User: What surface does this nanobody cover on its target, a DUF2283 domain-containing protein from Candidatus Pacearchaeota?

Target sequence: MEKYNTNYDVEDDVLYIQNAEKEVDESVEFSKDIILDLDKKGNVIGVEIFYASEFLGLFNKDIDKKFLQNLNDGYIEYKDFRNIWFIVLVLESKDKKISQALPPLQKSEYISPLLAFT

Starting nanobody: EVQLVESGGGVVQPGRSLRLSCAASGFTFKNKSMHWVRQAPGKGLEWIGNIRVFGITHYNPSLKSLVTISRDDSTNTLYLQMNSLRAEDTAIYYCARAKRNSEIRPGGLDSWGKGTLVTVSS

The two are predicted to dock like this:
């Protein structure tokens, strides 16, 4: 199993899970609240979710701030199928392991930070 | 209160190296993406690069070979290493905090330092 980094910012309710063994090539904003990190091949190797307890809590009430604050580990599983990402977050605390599928995400155009300054 | 304080600027000869620091306080530094931006006299802002949670970096392609961004989460300090300095690198250098850890746009920089001046002069 590939090693992942997991961070939950409780102050801003932001969950970030990122493959520690892969290099990020670009980041893509899929929605106001979801950003994906991609490698050079376009594989999803990281996910950042804003308002994470509220968003994930819509799909699984066991995913709240307390659970996210106590995560020991997290990783992503994904499938790229016909311009759609199917992403599953696997979240593990001391007492619980939750696999939560995100709604299917369509790929979107990445905007480089450099273009934003030019 | 969020504060970002740059230091390490000054007058430096062409060809030399310089390391800038940014001391952060008033927020959980390790949870935020941090950026360096510069502004040469009479010019607009130029993005240098960023460093995110877990040390992921991105650089302006035109500067990528000349700069290195690093962070020390134990001391809440952001660094910019600049090598082989040229007169065109004369600018005010700012550190900034992103609204989002994965921020990729300038409107997402919500806190800025006052900057430190670097003058590259013979």
């Amino acid at each position: 199993m590939e090693k992942y980094n997991t961070n939950y910012d409780v102050e801003d309710d932001v969950l970030y899970i990122q493959n520690a063994e892969k290099e990020v090539d670009e980041s893509v904003e899929f929605s106001k609240d979801i950003i994906l990190d991609l490698d050079k091949k376009g594989n999803v190797i990281g996910v950042e979710i804003f308002y994470a307890s509220e968003f994930l809590g819509l799909f699984n009430k066991d995913i709240d701030k307390k659970f996210l604050q106590n995560l020991n580990d997290g990783y992503i599983e994904y499938k790229d199928f016909r311009n759609i990402w199917f992403i599953v977050l696997v979240l593990e605390s001391k007492d619980k392991k939750i696999s939560q599928a995100l709604p299917p995400l369509q790929k979107s155009e990445y905007i480089s930070p450099l273009l934003a300054f030019t | 209160e969020v504060q970002l304080v740059e230091s390490g600027g000054g007058v430096v000869q062409p060809g030399r190296s310089l390391r800038l620091s940014c001391a952060a306080s008033g927020f959980t530094f390790k949870n935020k993406s941090m950026h360096w931006v510069r502004q040469a006299p009479g010019k607009g802002l130029e993005w240098i690069g960023n460093i995110r949670v877990f040390g992921i970096t991105h650089y302006n392609p035109s500067l990528k070979s000349l700069v290195t961004i690093s962070r020390d989460d134990s001391t809440n300090t952001l660094y910019l290493q600049m090598n082989s300095l040229r007169a065109e690198d004369t600018a005010i250098y700012y550190c900034a905090r992103a609204k989002r850890n994965s921020e990729i746009r300038p409107g997402g920089l919500d806190s800025w330092g006052k900057g430190t001046l670097v003058t590259v002069s013979s």

Reply: It covers mostly strands, with some adjoining loops. The target's surface there is rich in acids, including D9, E11, D12, E29, D37 and E48, interspersed with Y16, I35 and F50, which offer places for nonpolar packing. Numbering is sequential along each chain and follows no antibody scheme. All structures and binding effects here are computed, and confirming them would take experiments.

User: What does P106→V do in the binder's CDR3?

Reply: It is predicted to be neutral. The proline rests against target A116 and F117, while valine finds no lasting partner, suggesting that this contact is dispensable. The starting design remains the reference, the best so far, on which each mutant is built and judged.

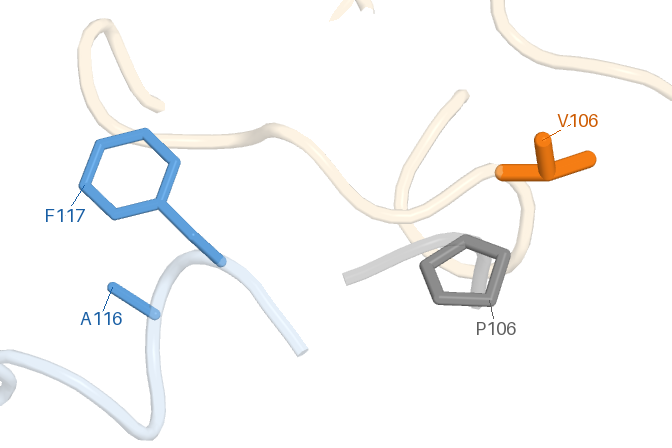
P106→V near target A116 and F117, with the old side chain gray, the new one orange and target residues blue. Each close-up shows one of several predicted models, with close polar atoms joined by dashes; only those that persist from model to model count as bonds in the text.

User: And F54→Q, in CDR2?

Reply: This change is expected to hurt badly. The phenyl ring lies across target N5, T6, N7, Y16 and Q18, and with glutamine the binder cannot be placed reliably. A flexible, polar amide is probably a poor substitute for that broad, flat face.

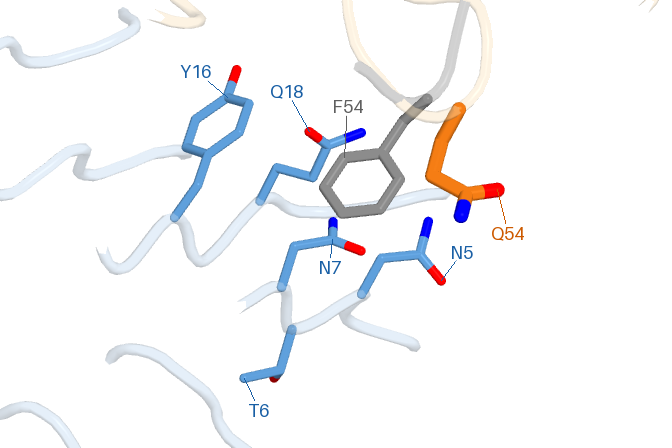
F54→Q with target N5, T6, N7, Y16 and Q18.

User: What about F54→I together with Y59→F, also in CDR2?

Reply: The mutant ranks far lower. Its binding geometry is uncertain. Binder Y59 has no persistent target contact in the reference, so losing the ring at 54 is the likelier cause, though the pair does not separate the two.

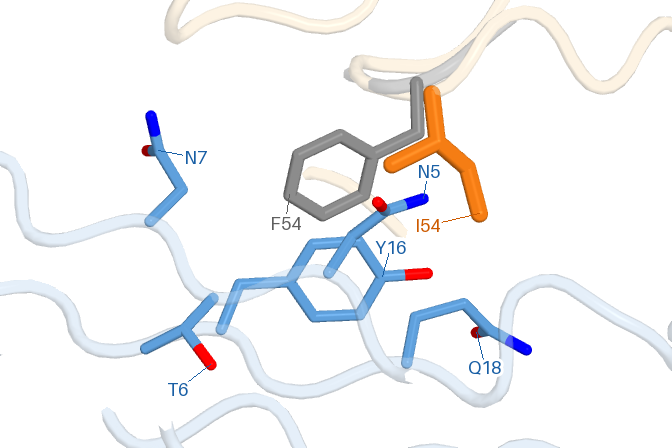
F54→I beside target N5 through N7, Y16 and Q18.

User: How does I56→F in CDR2 fare with N101→R in CDR3?

Reply: Together they are predicted to be deleterious. In the reference, binder I56 meets target Y16, Q18 and V24, while binder N101 fits against target Y16 and E48, hydrogen-bonding to E48 through its backbone. The bulkier replacements may crowd this area, but there is no dependable model of the mutant complex to show it.

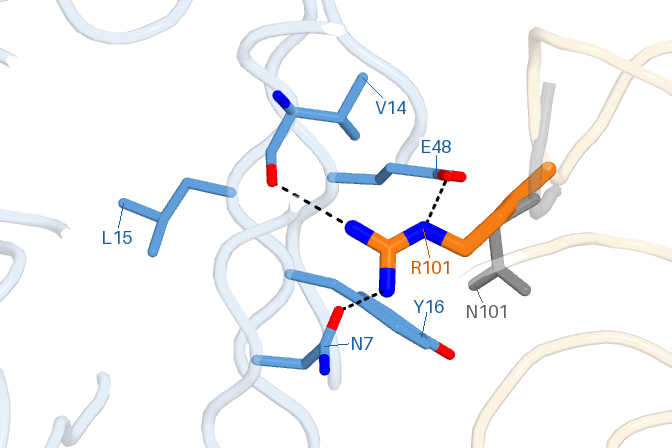
N101→R among target N7, V14, L15, Y16 and E48.

User: Suppose CDR3 takes S102→G and L109→V.

Reply: That mutant ranks about level with the reference and is not kept. Glycine retains the backbone hydrogen bond to target E48 but gives up serine's side-chain bond to it and the packing against target I35. Binder position 109 makes no regular contact either way. The nanobody shifts, so its N101 leaves target Y16 and E48, its R52 engages both, and its H58 hydrogen-bonds to target S27. These gains may offset the losses.

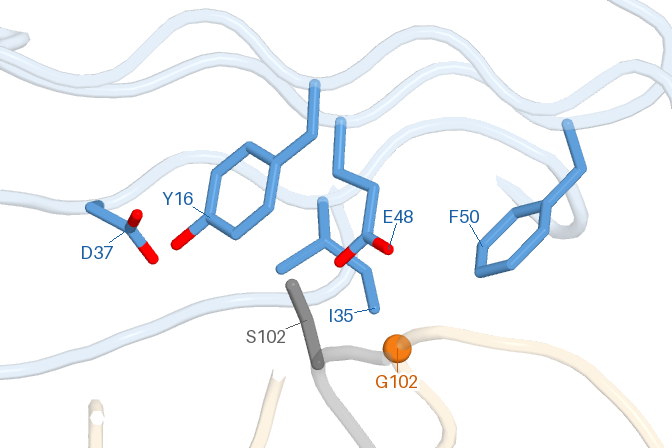
S102→G with target Y16, I35, D37, E48 and F50.

User: What happens with F54→L alone?

Reply: Leucine is predicted to destabilize the complex. It still reaches target N5 and Y16 but misses T6, N7 and Q18. Hydrophobicity alone seems insufficient here without the ring's breadth.

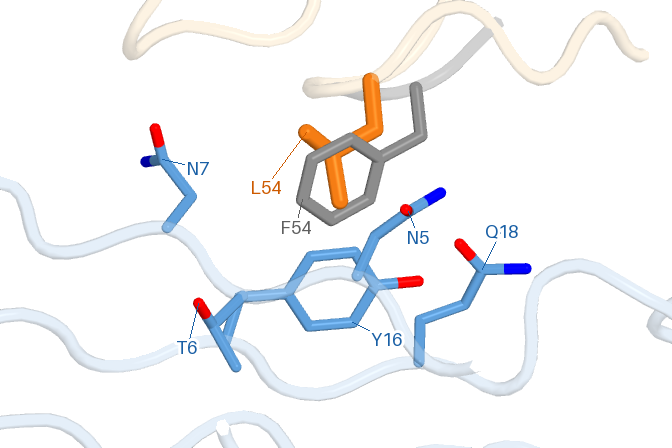
F54→L alongside target N5, T6, N7, Y16 and Q18.

User: And N31→D, in CDR1?

Reply: It is predicted to be beneficial, and this mutant becomes the reference. Like asparagine, aspartate hydrogen-bonds to target N7 and sits against target D9, although it now brings like charges together. Those local contacts do not explain the gain. It may come from new ones elsewhere: target E11 takes a backbone hydrogen bond from binder T28 and a salt bridge from binder K32, and binder K99 settles against target D12.

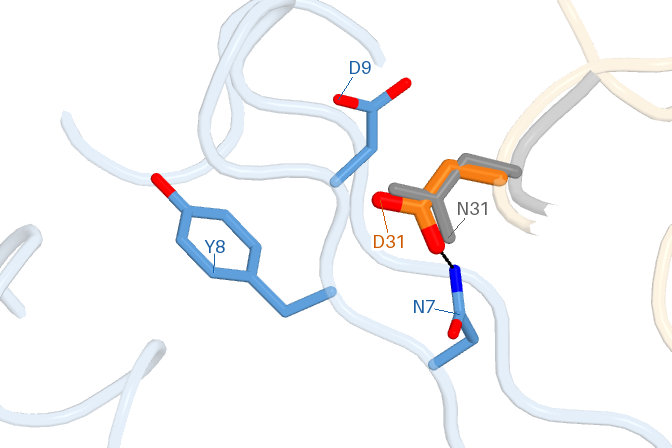
N31→D next to target N7, Y8 and D9.

User: What does the charge reversal R100→E do in CDR3?

Reply: It is expected to hurt. Arginine forms a salt bridge with target E29, hydrogen-bonds to the backbone of target K32, and lies along K32, I35 and F50. Glutamate keeps only the F50 contact, plausibly because it is shorter and carries a negative charge toward an acidic surface. New contacts from binder I104 and R105 apparently do not compensate.

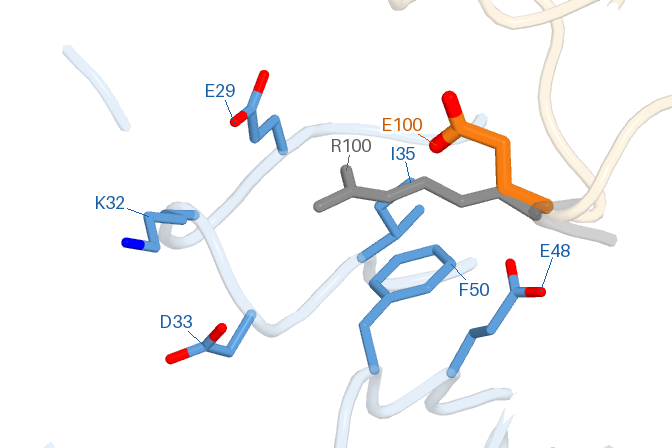
R100→E amid target E29, K32, I35 and F50.

User: What if D31→E, R52→K, F54→M and N101→Q come together?

Reply: The combination is predicted to be strongly deleterious. It alters all three CDRs and leaves no trustworthy bound arrangement. Besides the binder's F54 ring, it removes the R52 guanidinium, which hydrogen-bonds to target Y16 and S27 and pairs with target D37. Lysine keeps the charge but offers fewer bonding directions. Still, no single change can be blamed.

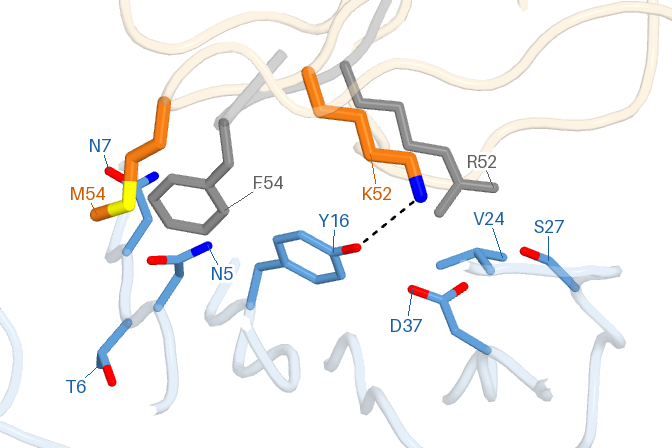
R52→K and F54→M with target N5, N7, Y16, S27 and D37.

User: How about N101→Q with I104→V, both in CDR3?

Reply: This pair ranks higher, and both changes enter the reference. Glutamine preserves the packing against target Y16 and its own backbone bond to target E48, and now lies against E48 too, perhaps through its extra length. Valine drops isoleucine's contact with target S27, and binder R100 loses its salt bridge to target E29, so that bridge seems optional. The credit belongs to the pair.

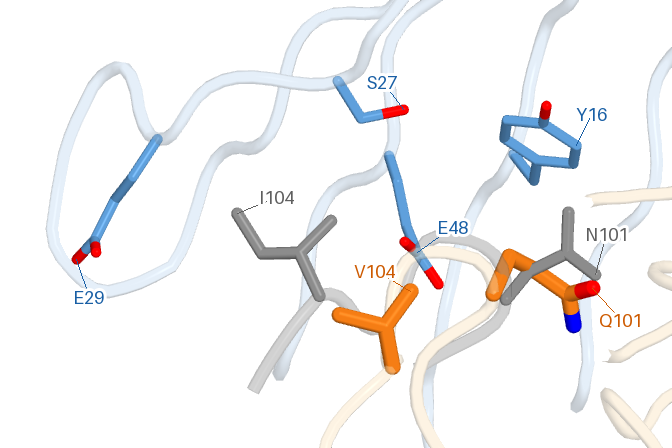
N101→Q and I104→V near target Y16, S27, E29 and E48.

User: What comes of T28→K in CDR1 plus R52→Y in CDR2?

Reply: They are predicted to destabilize the complex severely. Binder T28 holds target E11 through backbone and side-chain hydrogen bonds, and binder R52 links target Y16, S27 and D37. The mutant's placement is unresolved. Tyrosine cannot form the D37 salt bridge, which may matter, but either change could be responsible.

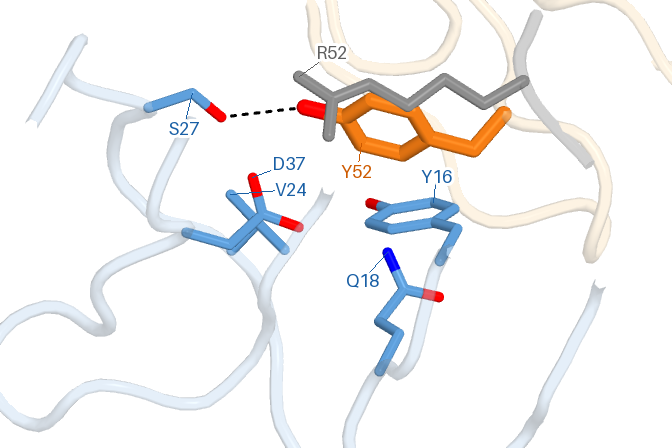
R52→Y with target Y16, Q18, V24, S27 and D37.

User: And V53→I with H58→K, in CDR2?

Reply: These are expected to help, and the reference takes both. Isoleucine meets the same target residues as valine, N7 and Y16, possibly filling the space more fully. Lysine trades histidine's packing against target V24 for a glancing contact with target D25. Binder K99 also gains a salt bridge to target D12, and it is unclear which effect matters most.

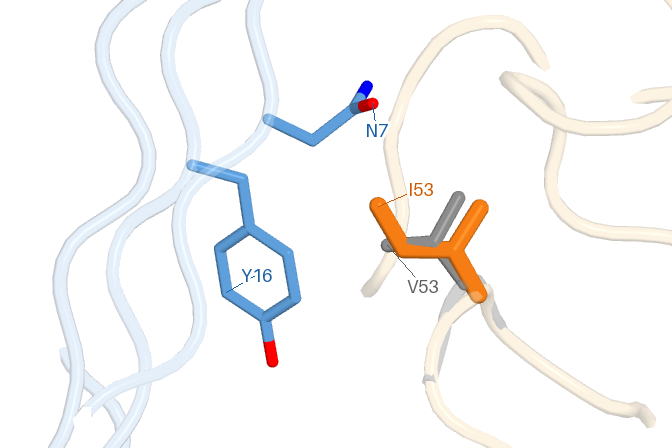
V53→I beside target N7 and Y16.

User: What does K99→R do in CDR3?

Reply: The change is predicted to be neutral, so the reference stays as it is. Both side chains rest against target D12 and form a salt bridge with it, suggesting that either long, positive residue serves.

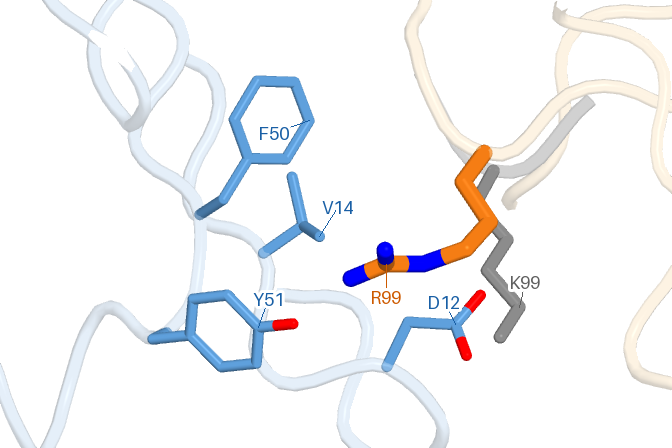
K99→R near target D12, V14, F50 and Y51.

User: What about I56→T in CDR2 with A98→S, K99→R and P106→I in CDR3?

Reply: This set is predicted to stabilize the complex, and all four changes carry forward. Threonine only grazes target Q18 and V24, where isoleucine packs. Arginine maintains the bridge to target D12, and binder positions 98 and 106 have no sustained target contact before or after. The contacts leave this gain unexplained, especially as K99→R alone is neutral.

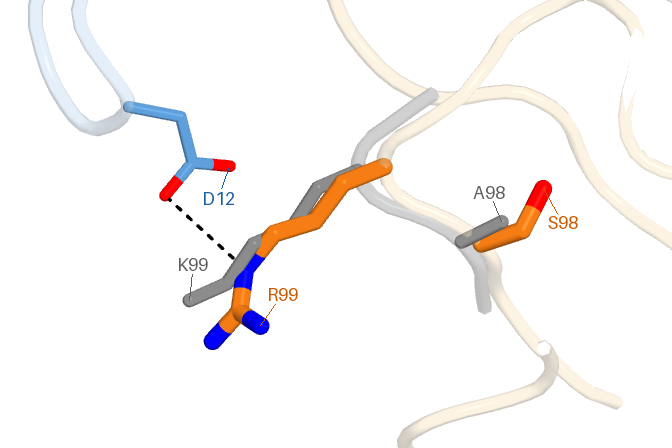
K99→R and A98→S with target D12.

User: How does F54→I fare with R100→L?

Reply: It ranks far below the reference. Of the ring's target partners, isoleucine keeps only N5. Leucine lies against target V14, E48 and F50, whereas arginine covers I35 and F50. Binder S102 gains hydrogen bonds to target E48, while binder R52 loses its bond to target S27. The shrunken contact at 54 fits the earlier replacements there, though R100→L may contribute.

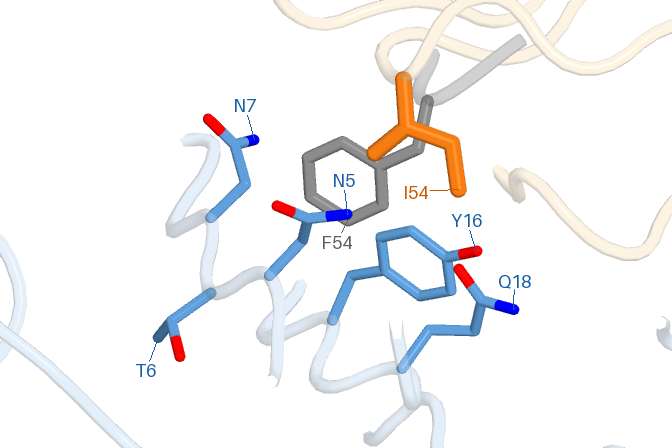
F54→I facing target N5, T6, N7, Y16 and Q18.

User: And F27→Y, T28→Y and D31→I in CDR1, with R100→H?

Reply: That mutant is expected to hurt binding greatly. Neither tyrosine engages the target consistently, so target E11 loses its hydrogen bonds with binder T28 and a faint contact with binder F27. Isoleucine touches target N7 and D9, but its side chain cannot hydrogen-bond, and histidine keeps target F50 without I35. These losses probably outweigh the bonds binder S102 gains to target E48.

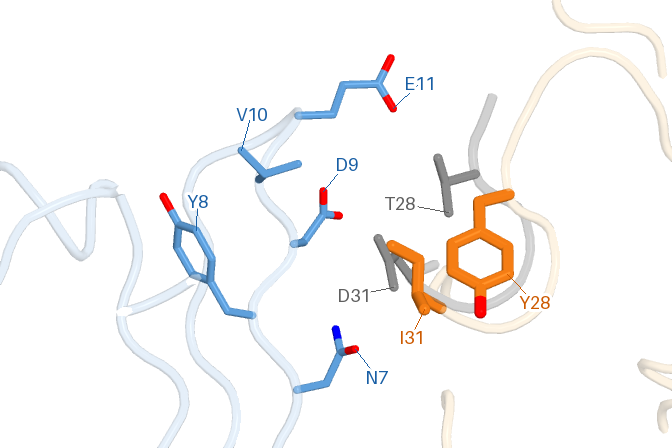
D31→I and T28→Y along target N7 through E11.

User: Which design is best overall?

Reply: The current reference, which ranks far higher than the start and has a confidently predicted interface. It carries N31→D, V53→I, I56→T, H58→K, A98→S, K99→R, N101→Q, I104→V and P106→I.

Its sequence: EVQLVESGGGVVQPGRSLRLSCAASGFTFKDKSMHWVRQAPGKGLEWIGNIRIFGTTKYNPSLKSLVTISRDDSTNTLYLQMNSLRAEDTAIYYCARSRRQSEVRIGGLDSWGKGTLVTVSS

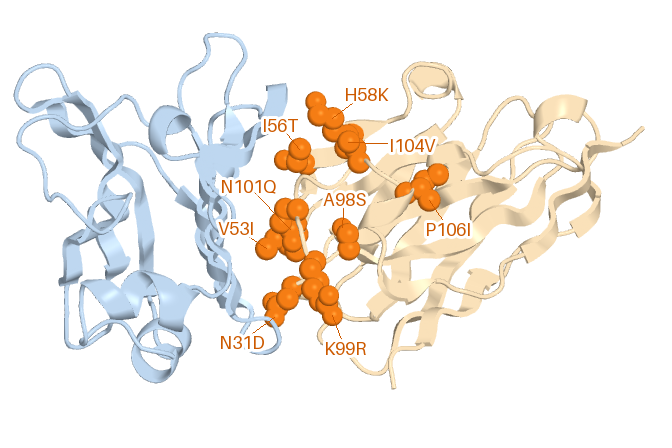
The whole final complex, with the target pale blue, the binder pale orange and side chains that differ from the start as orange spheres.

User: What does this target want from a binder?

Reply: The predictions most clearly favor a flat aromatic ring at binder 54, spanning target N5 through N7, Y16 and Q18, beside a branched hydrophobic residue at binder 53. They also favor positive side chains that meet particular acids: binder K32 with target D9, E11 and D12, binder R52 with target D37, and lysine or arginine at binder 99 with target D12.

Small hydrogen-bonding residues, binder T28 and D31, appear to suit target E11 and N7 respectively. Binder R100 supplies a long side chain over target I35 and F50, and binder Q101 an amide against target Y16 and E48. The preferences at binder 28, 52, 53 and 101 rest on combined changes, and that at 32 on contacts alone.

The predictions argue against aliphatic or polar replacements at binder 54 and an acid at 100. More tentatively, they discourage adding bulk at 56 and 101 together or disturbing the polar bonds of T28 and R52.